# Editing a nanobody against ribosomal protein S9

The target is 30S ribosomal protein S9 from Methylobacterium, possibly a single domain of it: MRNRSFAVRKARKGWGVYCARTGEPVRVNGREQTGLPRETAAELATSLKILAYIQAEFDQRRASNPHTLH

The starting nanobody, numbered sequentially along its chain: QVQLVESGGGLVQAGGSLRLSCAASGFTISRLIVGWYRQAPGKQRELVAAINRFDVAVYADFVKGRFTISRGNAKNTVYLQMNSLSVEDTAVYYCATWDNPNSNLRDPDYWGQGTQVTVSS

This is the structural model for those sequences.
């Protein structure tokens, strides 16, 4: 699980959320998440990390629990 | 006072569709991460989908493409649209929320009572 998937950066106009691996802006419904208030960008980044953690815990449970895997 | 209530379950033929609803009463879920889980007889409860306040969603690999989680922004409600259902989707479906970032994120903090989905062949 990548623990630094998202970065918050200040730009010329507001704040943005970026994929740490690629440097590209995160997209929500096709829209780049840039030009945001600072608090909004921080909340989005945190929420994305939590979603990634939730999905990774599910994948880890399936891999580590032989009674539930096929 | 605080309650999540699922609805929209029922009996449907294979290949059919259902739309589940999760409504919160006594609290607001519009800023929370909300998830759908399911539990088939004799199996562990498993994540189906989750959505955050920004409408970003994650899906379990087995349901991606057939199911869509969404949020009613003007309503305290989250939906799961289930298409192309098969008998393997038969389960009790639960909605749940995470409201405490300091708790163990493995388990949601609040759960609904569940709604039965039964897919016949």
């Amino acid at each position: 699980m990548r623990n630094r998937s998202f970065a918050v950066r200040k730009a010329r106009k507001g704040w943005g959320v970026y994929c740490a691996r690629t440097g590209e802006p995160v997209r929500v419904n096709g829209r780049e998440q840039t030009g945001l208030p600072r608090e909004t960008a921080a909340e989005l980044a945190t929420s994305l990390k939590i979603l990634a953690y939730i999905q990774a815990e599910f994948d880890q449970r399936r891999a580590s629990n032989p009674h539930t895997l096929h | 006072q605080v309650q999540l209530v699922e609805s929209g379950g029922g009996l449907v033929q294979a290949g059919g569709s259902l739309r589940l609803s999760c409504a919160a009463s006594g609290f607001t879920i519009s800023r929370l991460i909300v998830g759908w889980y399911r539990q088939a007889p004799g199996k562990q409860r498993e994540l189906v989908a989750a959505i955050n306040r920004f409408d970003v969603a994650v899906y379990a690999d087995f349901v991606k493409g057939r199911f869509t989680i969404s949020r009613g922004n003007a309503k305290n409600t989250v939906y799961l649209q289930m298409n192309s259902l098969s008998v393997e989707d038969t389960a009790v479906y639960y909605c749940a929320t995470w409201d405490n970032p300091n708790s163990n994120l493995r388990d949601p903090d609040y759960w609904g009572q569940g709604t039965q989905v039964t897919v016949s062949s």

Every structure and every effect on binding here is computed rather than measured.

## Phe54Val + Val56Thr

In a word, the prediction for Phe54Val + Val56Thr is worse. In the binder's CDR2 loop, Phe54 originally rests on target Glu43, Leu44 and Ser47, while Val56 meets target Val28, Leu48 and Leu51. The mutant has no reliable pose to inspect, but shrinking one side chain and making the other polar may weaken this largely hydrophobic patch. The starting sequence remains the working design.

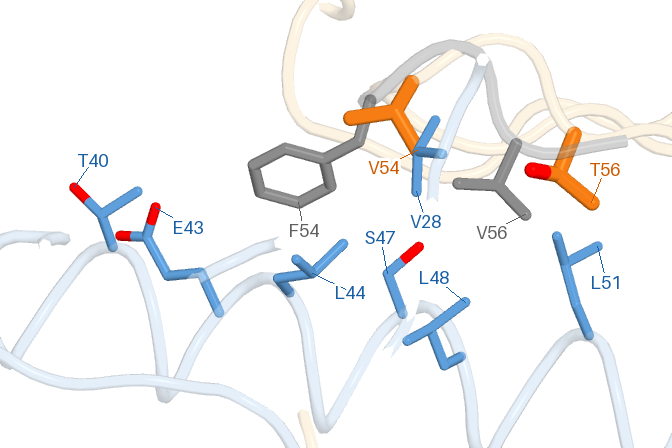
Phe54Val + Val56Thr, with old side chains in gray, new ones in orange, and target residues including Val28, Leu44 and Leu51 in blue. Here and below, any dashes link polar atoms that lie close in one sampled model; the description keeps to bonds found in a majority of the models.

## Arg31Asn + Trp98Ile

Carrying Arg31Asn + Trp98Ile, the binder is predicted to attach about as firmly as before. In CDR1, neutral Asn31 loses arginine's salt bridge to target Glu43. In CDR3, Ile98 only grazes target Ile54, against which tryptophan packed. The pose shifts, possibly compensating: binder Val58 and Leu105 reach target Ile54, and binder Pro101 reaches target Ile50. Neither edit is kept.

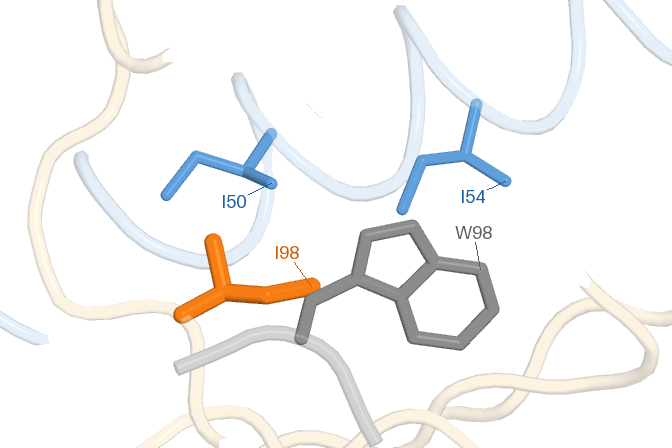
Trp98Ile beside target Ile50 and Ile54.

## Phe54Met + Val58Thr

The Phe54Met + Val58Thr mutant is predicted to bind less strongly than the working design, and is dropped. Flexible methionine replaces the ring lying on target Glu43, Leu44 and Ser47. Threonine adds a hydroxyl where binder Val58, also in CDR2, meets target Leu51 and Gln55. Either could loosen the packing, though the new pose is too uncertain to tell.

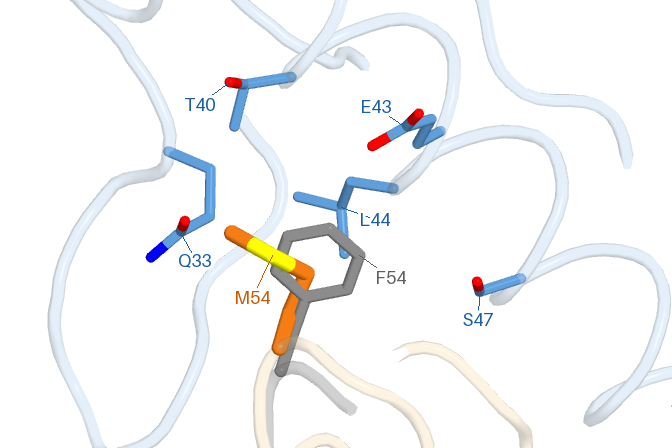
Phe54Met near target Glu43, Leu44 and Ser47.

## Phe54Trp + Asn104Gly

Summed up in a word, Phe54Trp + Asn104Gly is predicted to be better. Binder Trp54 covers the same target residues, Glu43, Leu44 and Ser47, with a broader ring. In CDR3, Gly104 brushes target Ile50 and Ile54, whereas asparagine had no steady partner. Binder Arg106 also no longer sits near the similarly charged target Arg61. More buried surface or a freer loop could explain the gain, and both edits enter the working design.

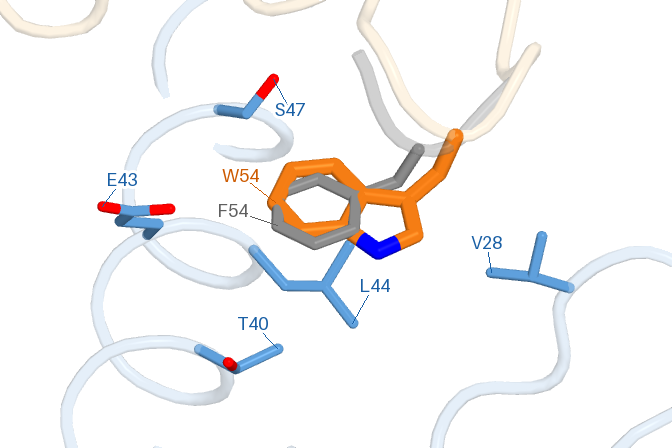
Phe54Trp with target Glu43, Leu44 and Ser47.

## Asn52Val + Val58His

With Asn52Val + Val58His, the binder is expected to attach far less firmly. Asn52 in CDR2 hydrogen-bonds to target Ser47 and leans on target Leu51, and a valine side chain cannot make that bond. Histidine puts a larger, polar ring where binder Val58 met target Leu51 and Gln55. No dependable pose emerges, and both edits are discarded.

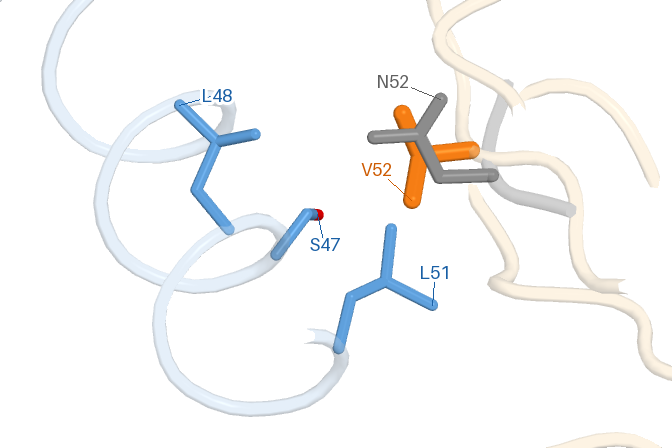
Asn52Val beside target Ser47, Leu48 and Leu51.

## Trp54Ile + Val58His

For Trp54Ile + Val58His, modelled binding is far weaker than the working design's. Isoleucine lacks the flat face that tryptophan lays over target Glu43, Leu44 and Ser47, and histidine may again fit poorly by target Leu51. With no settled pose and neither edit tested alone, the cost cannot be divided between them. Neither is kept.

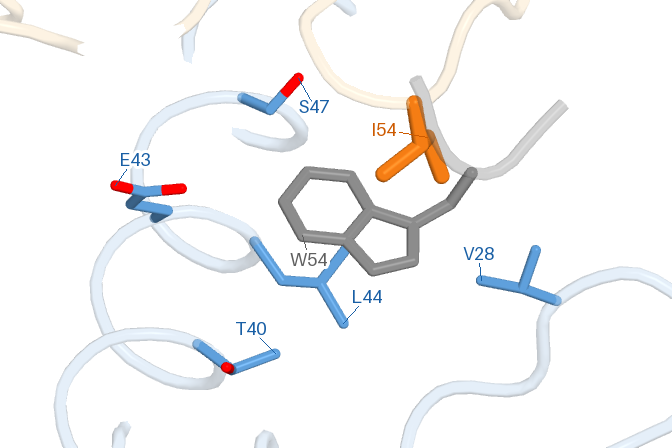
Trp54Ile near target Glu43, Leu44 and Ser47.

## Asn52Leu + Trp54Arg

The short verdict on Asn52Leu + Trp54Arg is a far worse prediction. Leucine removes the amide that bonds to target Ser47. Arginine might seem a good partner for target Glu43, but it gives up the aromatic surface covering target Leu44. The mutant cannot be placed reliably, so these explanations remain inferences. The working design stands.

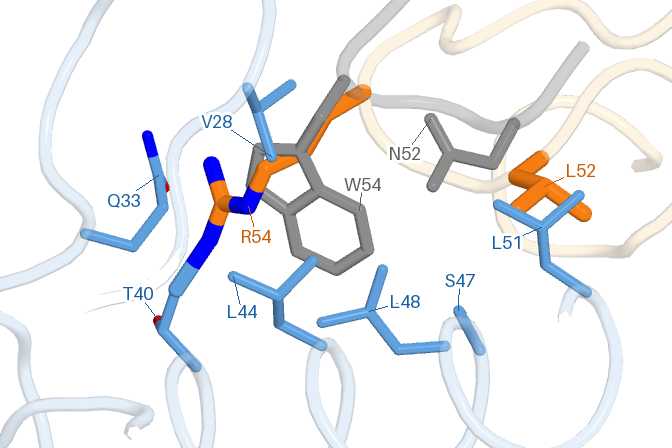
Asn52Leu + Trp54Arg with target Leu44, Ser47 and Leu51.

## Tyr59Ile

Carrying Tyr59Ile, the binder is predicted to attach more firmly. This CDR2 position loses a backbone hydrogen bond to target Gln55 and now just skims target Phe58, which hardly explains a gain.

The pose shifts, however. Binder Leu32, Ile33 and Val58 gain packing against target Glu43, Ser47 and Ile54, respectively, while binder Glu46, Trp54 and Val58 lose it against target Phe58, Ser47 and Gln55. The benefit probably comes from this reseating along the helix. The edit joins the working design.

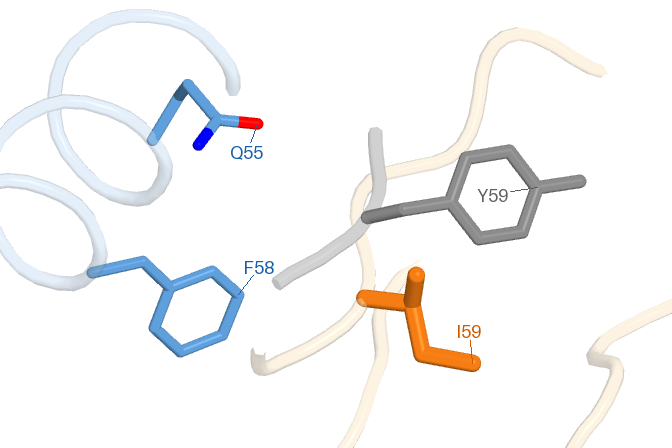
Tyr59Ile beside target Gln55 and Phe58.

## Trp54Phe + Ile59Tyr

The Trp54Phe + Ile59Tyr mutant is computed to bind far less strongly than the working design. Both edits restore starting residues: binder Tyr59 recovers its backbone bond to target Gln55, and binder Phe54 touches target Thr40, Glu43, Leu44 and Ser47. Yet the pose moves, taking binder Leu32 off target Glu43 and binder Val58 off target Ile54 and Phe58. That packing may matter more than the recovered bond. The reversions are dropped.

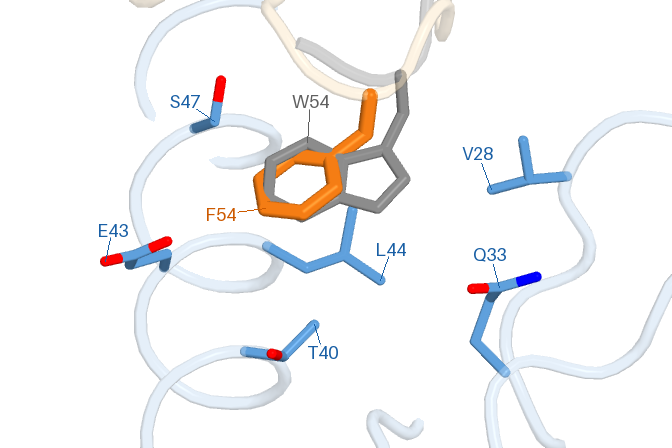
Trp54Phe with target Thr40, Glu43, Leu44 and Ser47.

## Asn52Thr + Val56Thr

Put briefly, Asn52Thr + Val56Thr is predicted to be far worse. Binder Thr52 still lies against target Ser47 and Leu51 but loses the hydrogen bond, perhaps because its hydroxyl has less reach than the amide. Binder Thr56 keeps target Leu51 and loses Val28 and Leu48, suggesting that a valine-like shape is not enough on this greasy patch. Neither edit is kept.

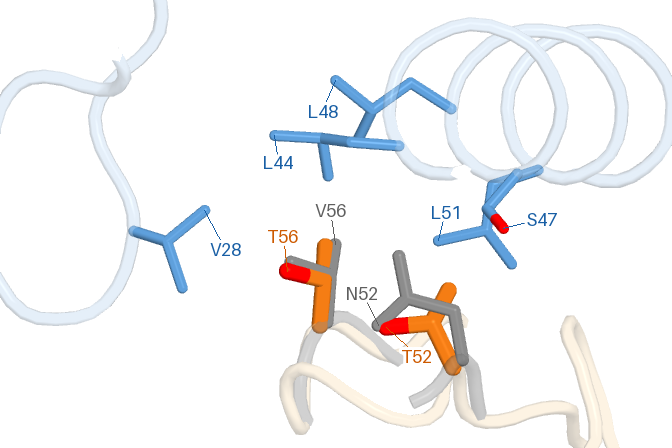
Asn52Thr + Val56Thr among target Val28, Ser47, Leu48 and Leu51.

## Ile33Thr + Trp54Tyr

With Ile33Thr + Trp54Tyr, the binder is expected to hold on far less firmly. Ile33 in CDR1 sits against target Ser47, Ile50 and Leu51, a mostly nonpolar surface that probably suits threonine less well. Tyrosine offers a smaller ring than tryptophan to target Glu43 and Leu44. There is no trustworthy pose in which to check either idea, and the pair is set aside.

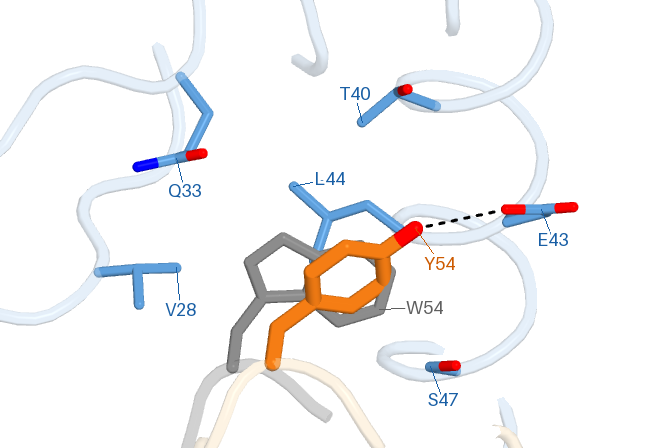
Trp54Tyr near target Glu43, Leu44 and Ser47.

## Trp54Leu + Arg106Leu

Predicted binding for Trp54Leu + Arg106Leu falls far below that of the working design, which stays unchanged. One leucine replaces the ring over target Glu43 and Leu44. The other shortens and neutralizes a CDR3 side chain that rested on target Tyr53. Losing both supports could be costly, but the new contacts cannot be established.

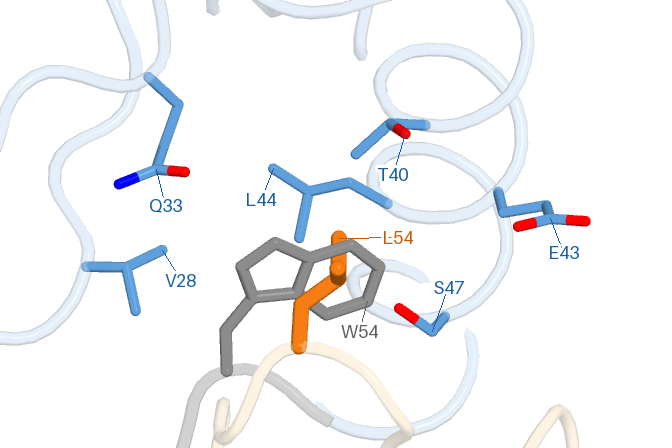
Trp54Leu beside target Glu43, Leu44 and Ser47.

## Arg53Ala

In one word, the forecast for Arg53Ala is worse. The CDR2 arginine forms a salt bridge with target Glu43, whereas alanine finds no lasting partner. Binder Leu32 also loses target Glu43, and binder Ile33 loses target Leu51. Because this edit comes alone, it shows that the arginine contributes, probably by pairing charges and steadying nearby packing. Arg53 stays.

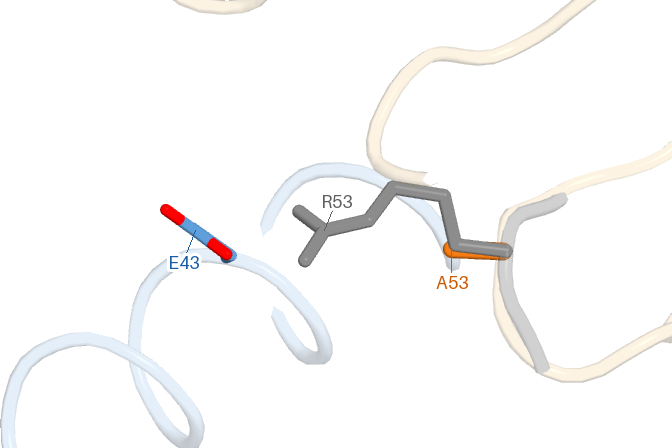
Arg53Ala with target Glu43.

## Trp98Gly + Asp107Asn

Carrying Trp98Gly + Asp107Asn, the binder is predicted to attach more firmly. Glycine gives up tryptophan's packing on target Ile50 and Ile54, and binder position 107 has no steady target contact before or after.

Elsewhere, binder Arg31 regains its salt bridge to target Glu43, and binder Pro101 and Asn102 settle on target Glu43 and Thr46, respectively. Binder Leu32 and Ile33 lose target Glu43 and Leu51. Removing bulk and a negative charge may let CDR3 lie differently, though neither edit can be credited alone. Both enter the working design.

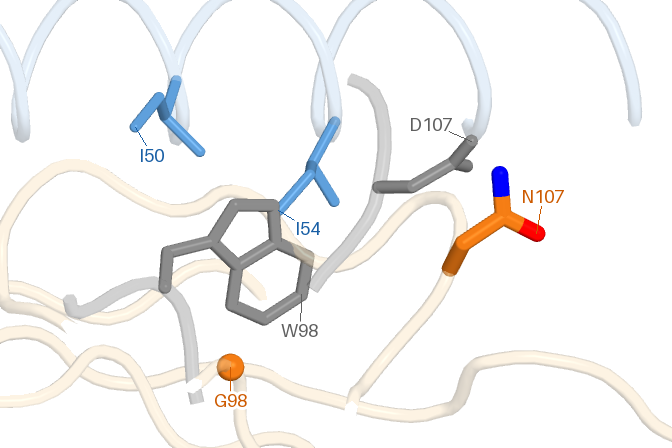
Trp98Gly + Asp107Asn with target Ile50 and Ile54.

## Pro101Arg

The Pro101Arg mutant is expected to bind less strongly than the working design. The CDR3 proline packs against target Glu43, but arginine forms no salt bridge there and merely grazes target Thr46. Binder Asn102 loses its packing on that threonine, and binder Arg106 loses its bridge to target Glu57. Proline's rigidity may be holding the loop in place, and it is retained.

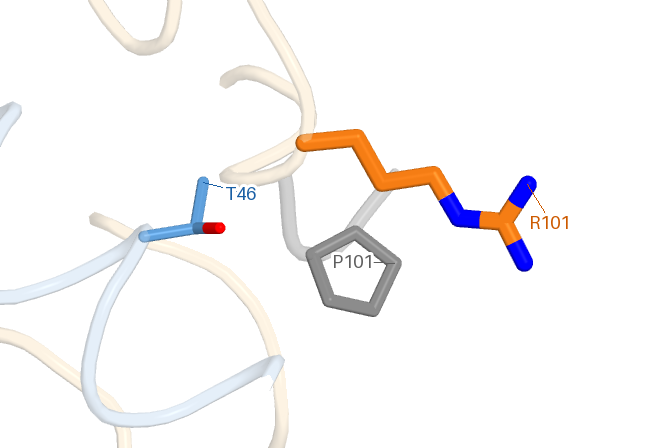
Pro101Arg near target Thr46, with the old binder laid onto the new pose.

## Arg31Tyr + Gly104Val

For Arg31Tyr + Gly104Val, the one-word prediction is worse. Binder Tyr31 loses the bridge to target Glu43, and Val104 trades a glancing contact with target Ile50 for one with Ile54. In CDR3, Pro101 moves from target Glu43 to Thr46 and Leu105 gains target Tyr53, while Asn102 loses target Thr46 and Arg106 its bridge to target Glu57.

An earlier mutant lost Arg31 at no clear cost, so the disturbed loop may be part of the explanation. Neither edit is kept.

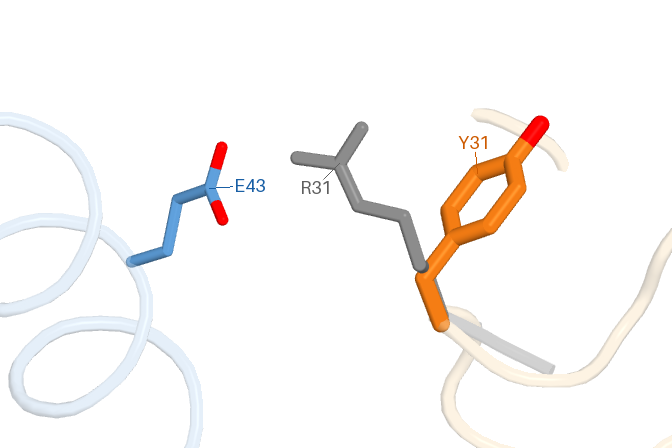
Arg31Tyr beside target Glu43.

## Ala50Glu + Ser103Ile

With Ala50Glu + Ser103Ile, the binder is modelled as attaching far less firmly. Ala50 in CDR2 lightly touches target Leu51 and Ile54, so glutamate may force a charge into a tight, nonpolar space. Ser103 in CDR3 skims target Ile50, where isoleucine could crowd the loop. No reliable pose distinguishes these possibilities, and both edits are dropped.

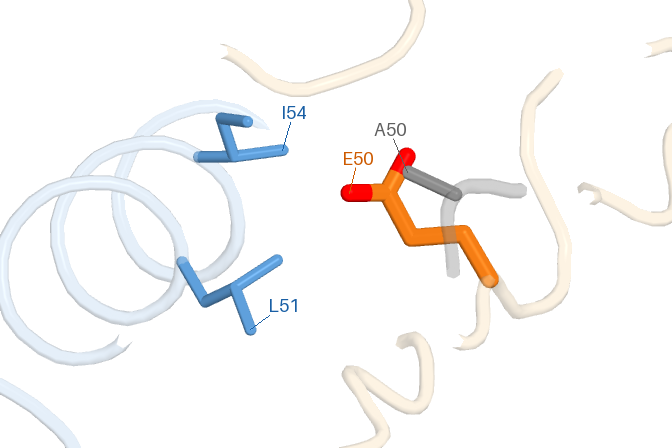
Ala50Glu near target Leu51 and Ile54.

## Trp54Phe + Val56Thr

Computed binding for Trp54Phe + Val56Thr is weaker than for the working design. Binder Phe54 keeps target Leu44 but exchanges Glu43 for Thr40. Binder Thr56 keeps target Leu48 and Leu51 but loses Val28. The smaller ring and added hydroxyl probably cover this patch less well, and neither is carried forward.

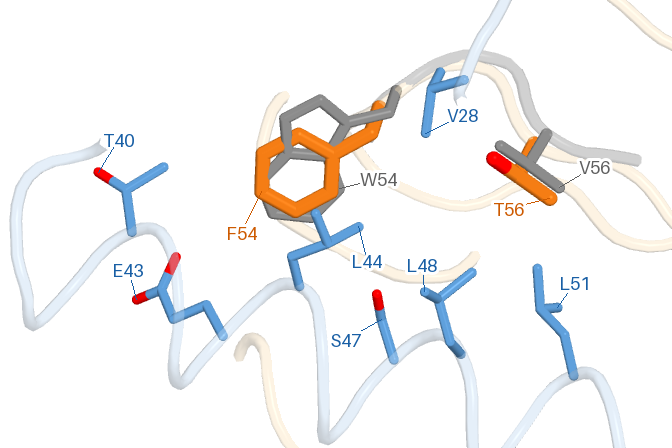
Trp54Phe + Val56Thr among target Val28, Thr40, Leu44, Leu48 and Leu51.

## Asn52Asp + Trp54Phe

Reduced to a word, the prediction for Asn52Asp + Trp54Phe is worse. Binder Asp52 preserves the hydrogen bond to target Ser47 and the packing on Leu51, while binder Phe54 meets target Thr40, Glu43, Leu44 and Ser47. However, binder Ile33, Leu47 and Pro101 lose target Ser47, Ile54 and Glu43, respectively. The new charge or the smaller ring may unsettle the wider fit. Both edits are discarded.

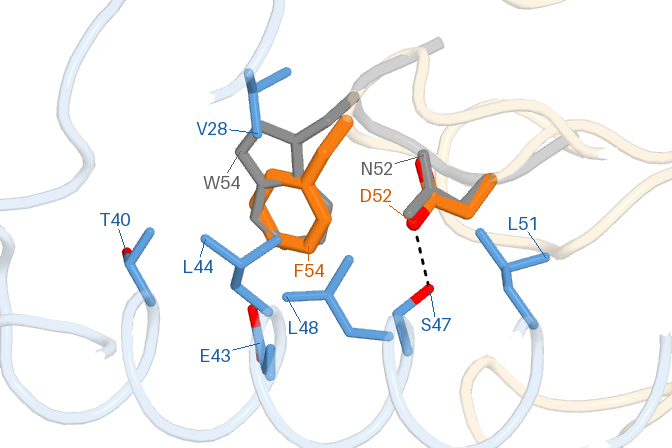
Asn52Asp + Trp54Phe with target Glu43, Leu44, Ser47 and Leu51.

## The final design

The best design carries Phe54Trp + Tyr59Ile + Trp98Gly + Asn104Gly + Asp107Asn. It is predicted to bind far better than the starting nanobody, with a confidently modelled interface.

Its sequence is: QVQLVESGGGLVQAGGSLRLSCAASGFTISRLIVGWYRQAPGKQRELVAAINRWDVAVIADFVKGRFTISRGNAKNTVYLQMNSLSVEDTAVYYCATGDNPNSGLRNPDYWGQGTQVTVSS

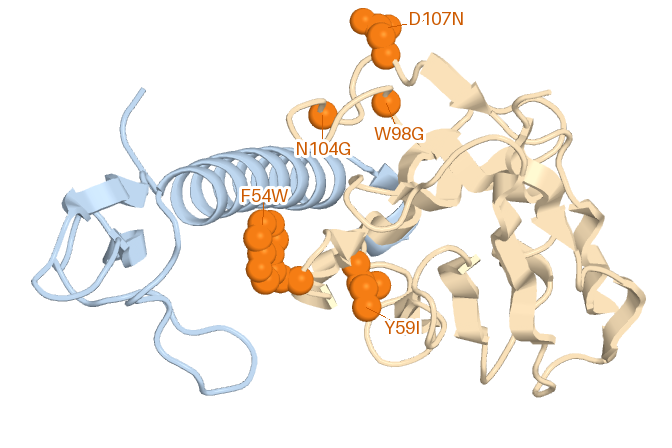
The whole final complex, with the target in pale blue, the binder in pale orange, and side chains that differ from the start as orange spheres.

## What this target wants from a binder

The predictions favor hydrophobic cover along the target's helix, much of it from CDR2. Binder Trp54 lies over target Glu43 and Leu44, Val56 meets target Val28, Leu48 and Leu51, and Val58 meets target Leu51, Ile54 and Phe58. Binder Ile33 and the framework's Leu47 and Ala60 extend this surface. Isoleucine is preferred to tyrosine at binder position 59, apparently for how it seats the binder.

Around that core, they favor specific polar partners: binder Asn52 for target Ser47, Arg53 for target Glu43, and Arg106 for target Tyr53 and Glu57. Binder Arg31 also bridges to target Glu43, though its value is less certain. In CDR3, they favor Pro101, along with Gly98, Gly104 and Asn107, each of those three introduced as half of a pair.

The predictions argue against Arg53Ala and Pro101Arg, each tested alone. On the evidence of paired edits, they also discourage replacing binder Trp54 or Asn52, or putting polar or charged side chains at binder positions 33, 50, 56 and 58, which face the target's nonpolar surface.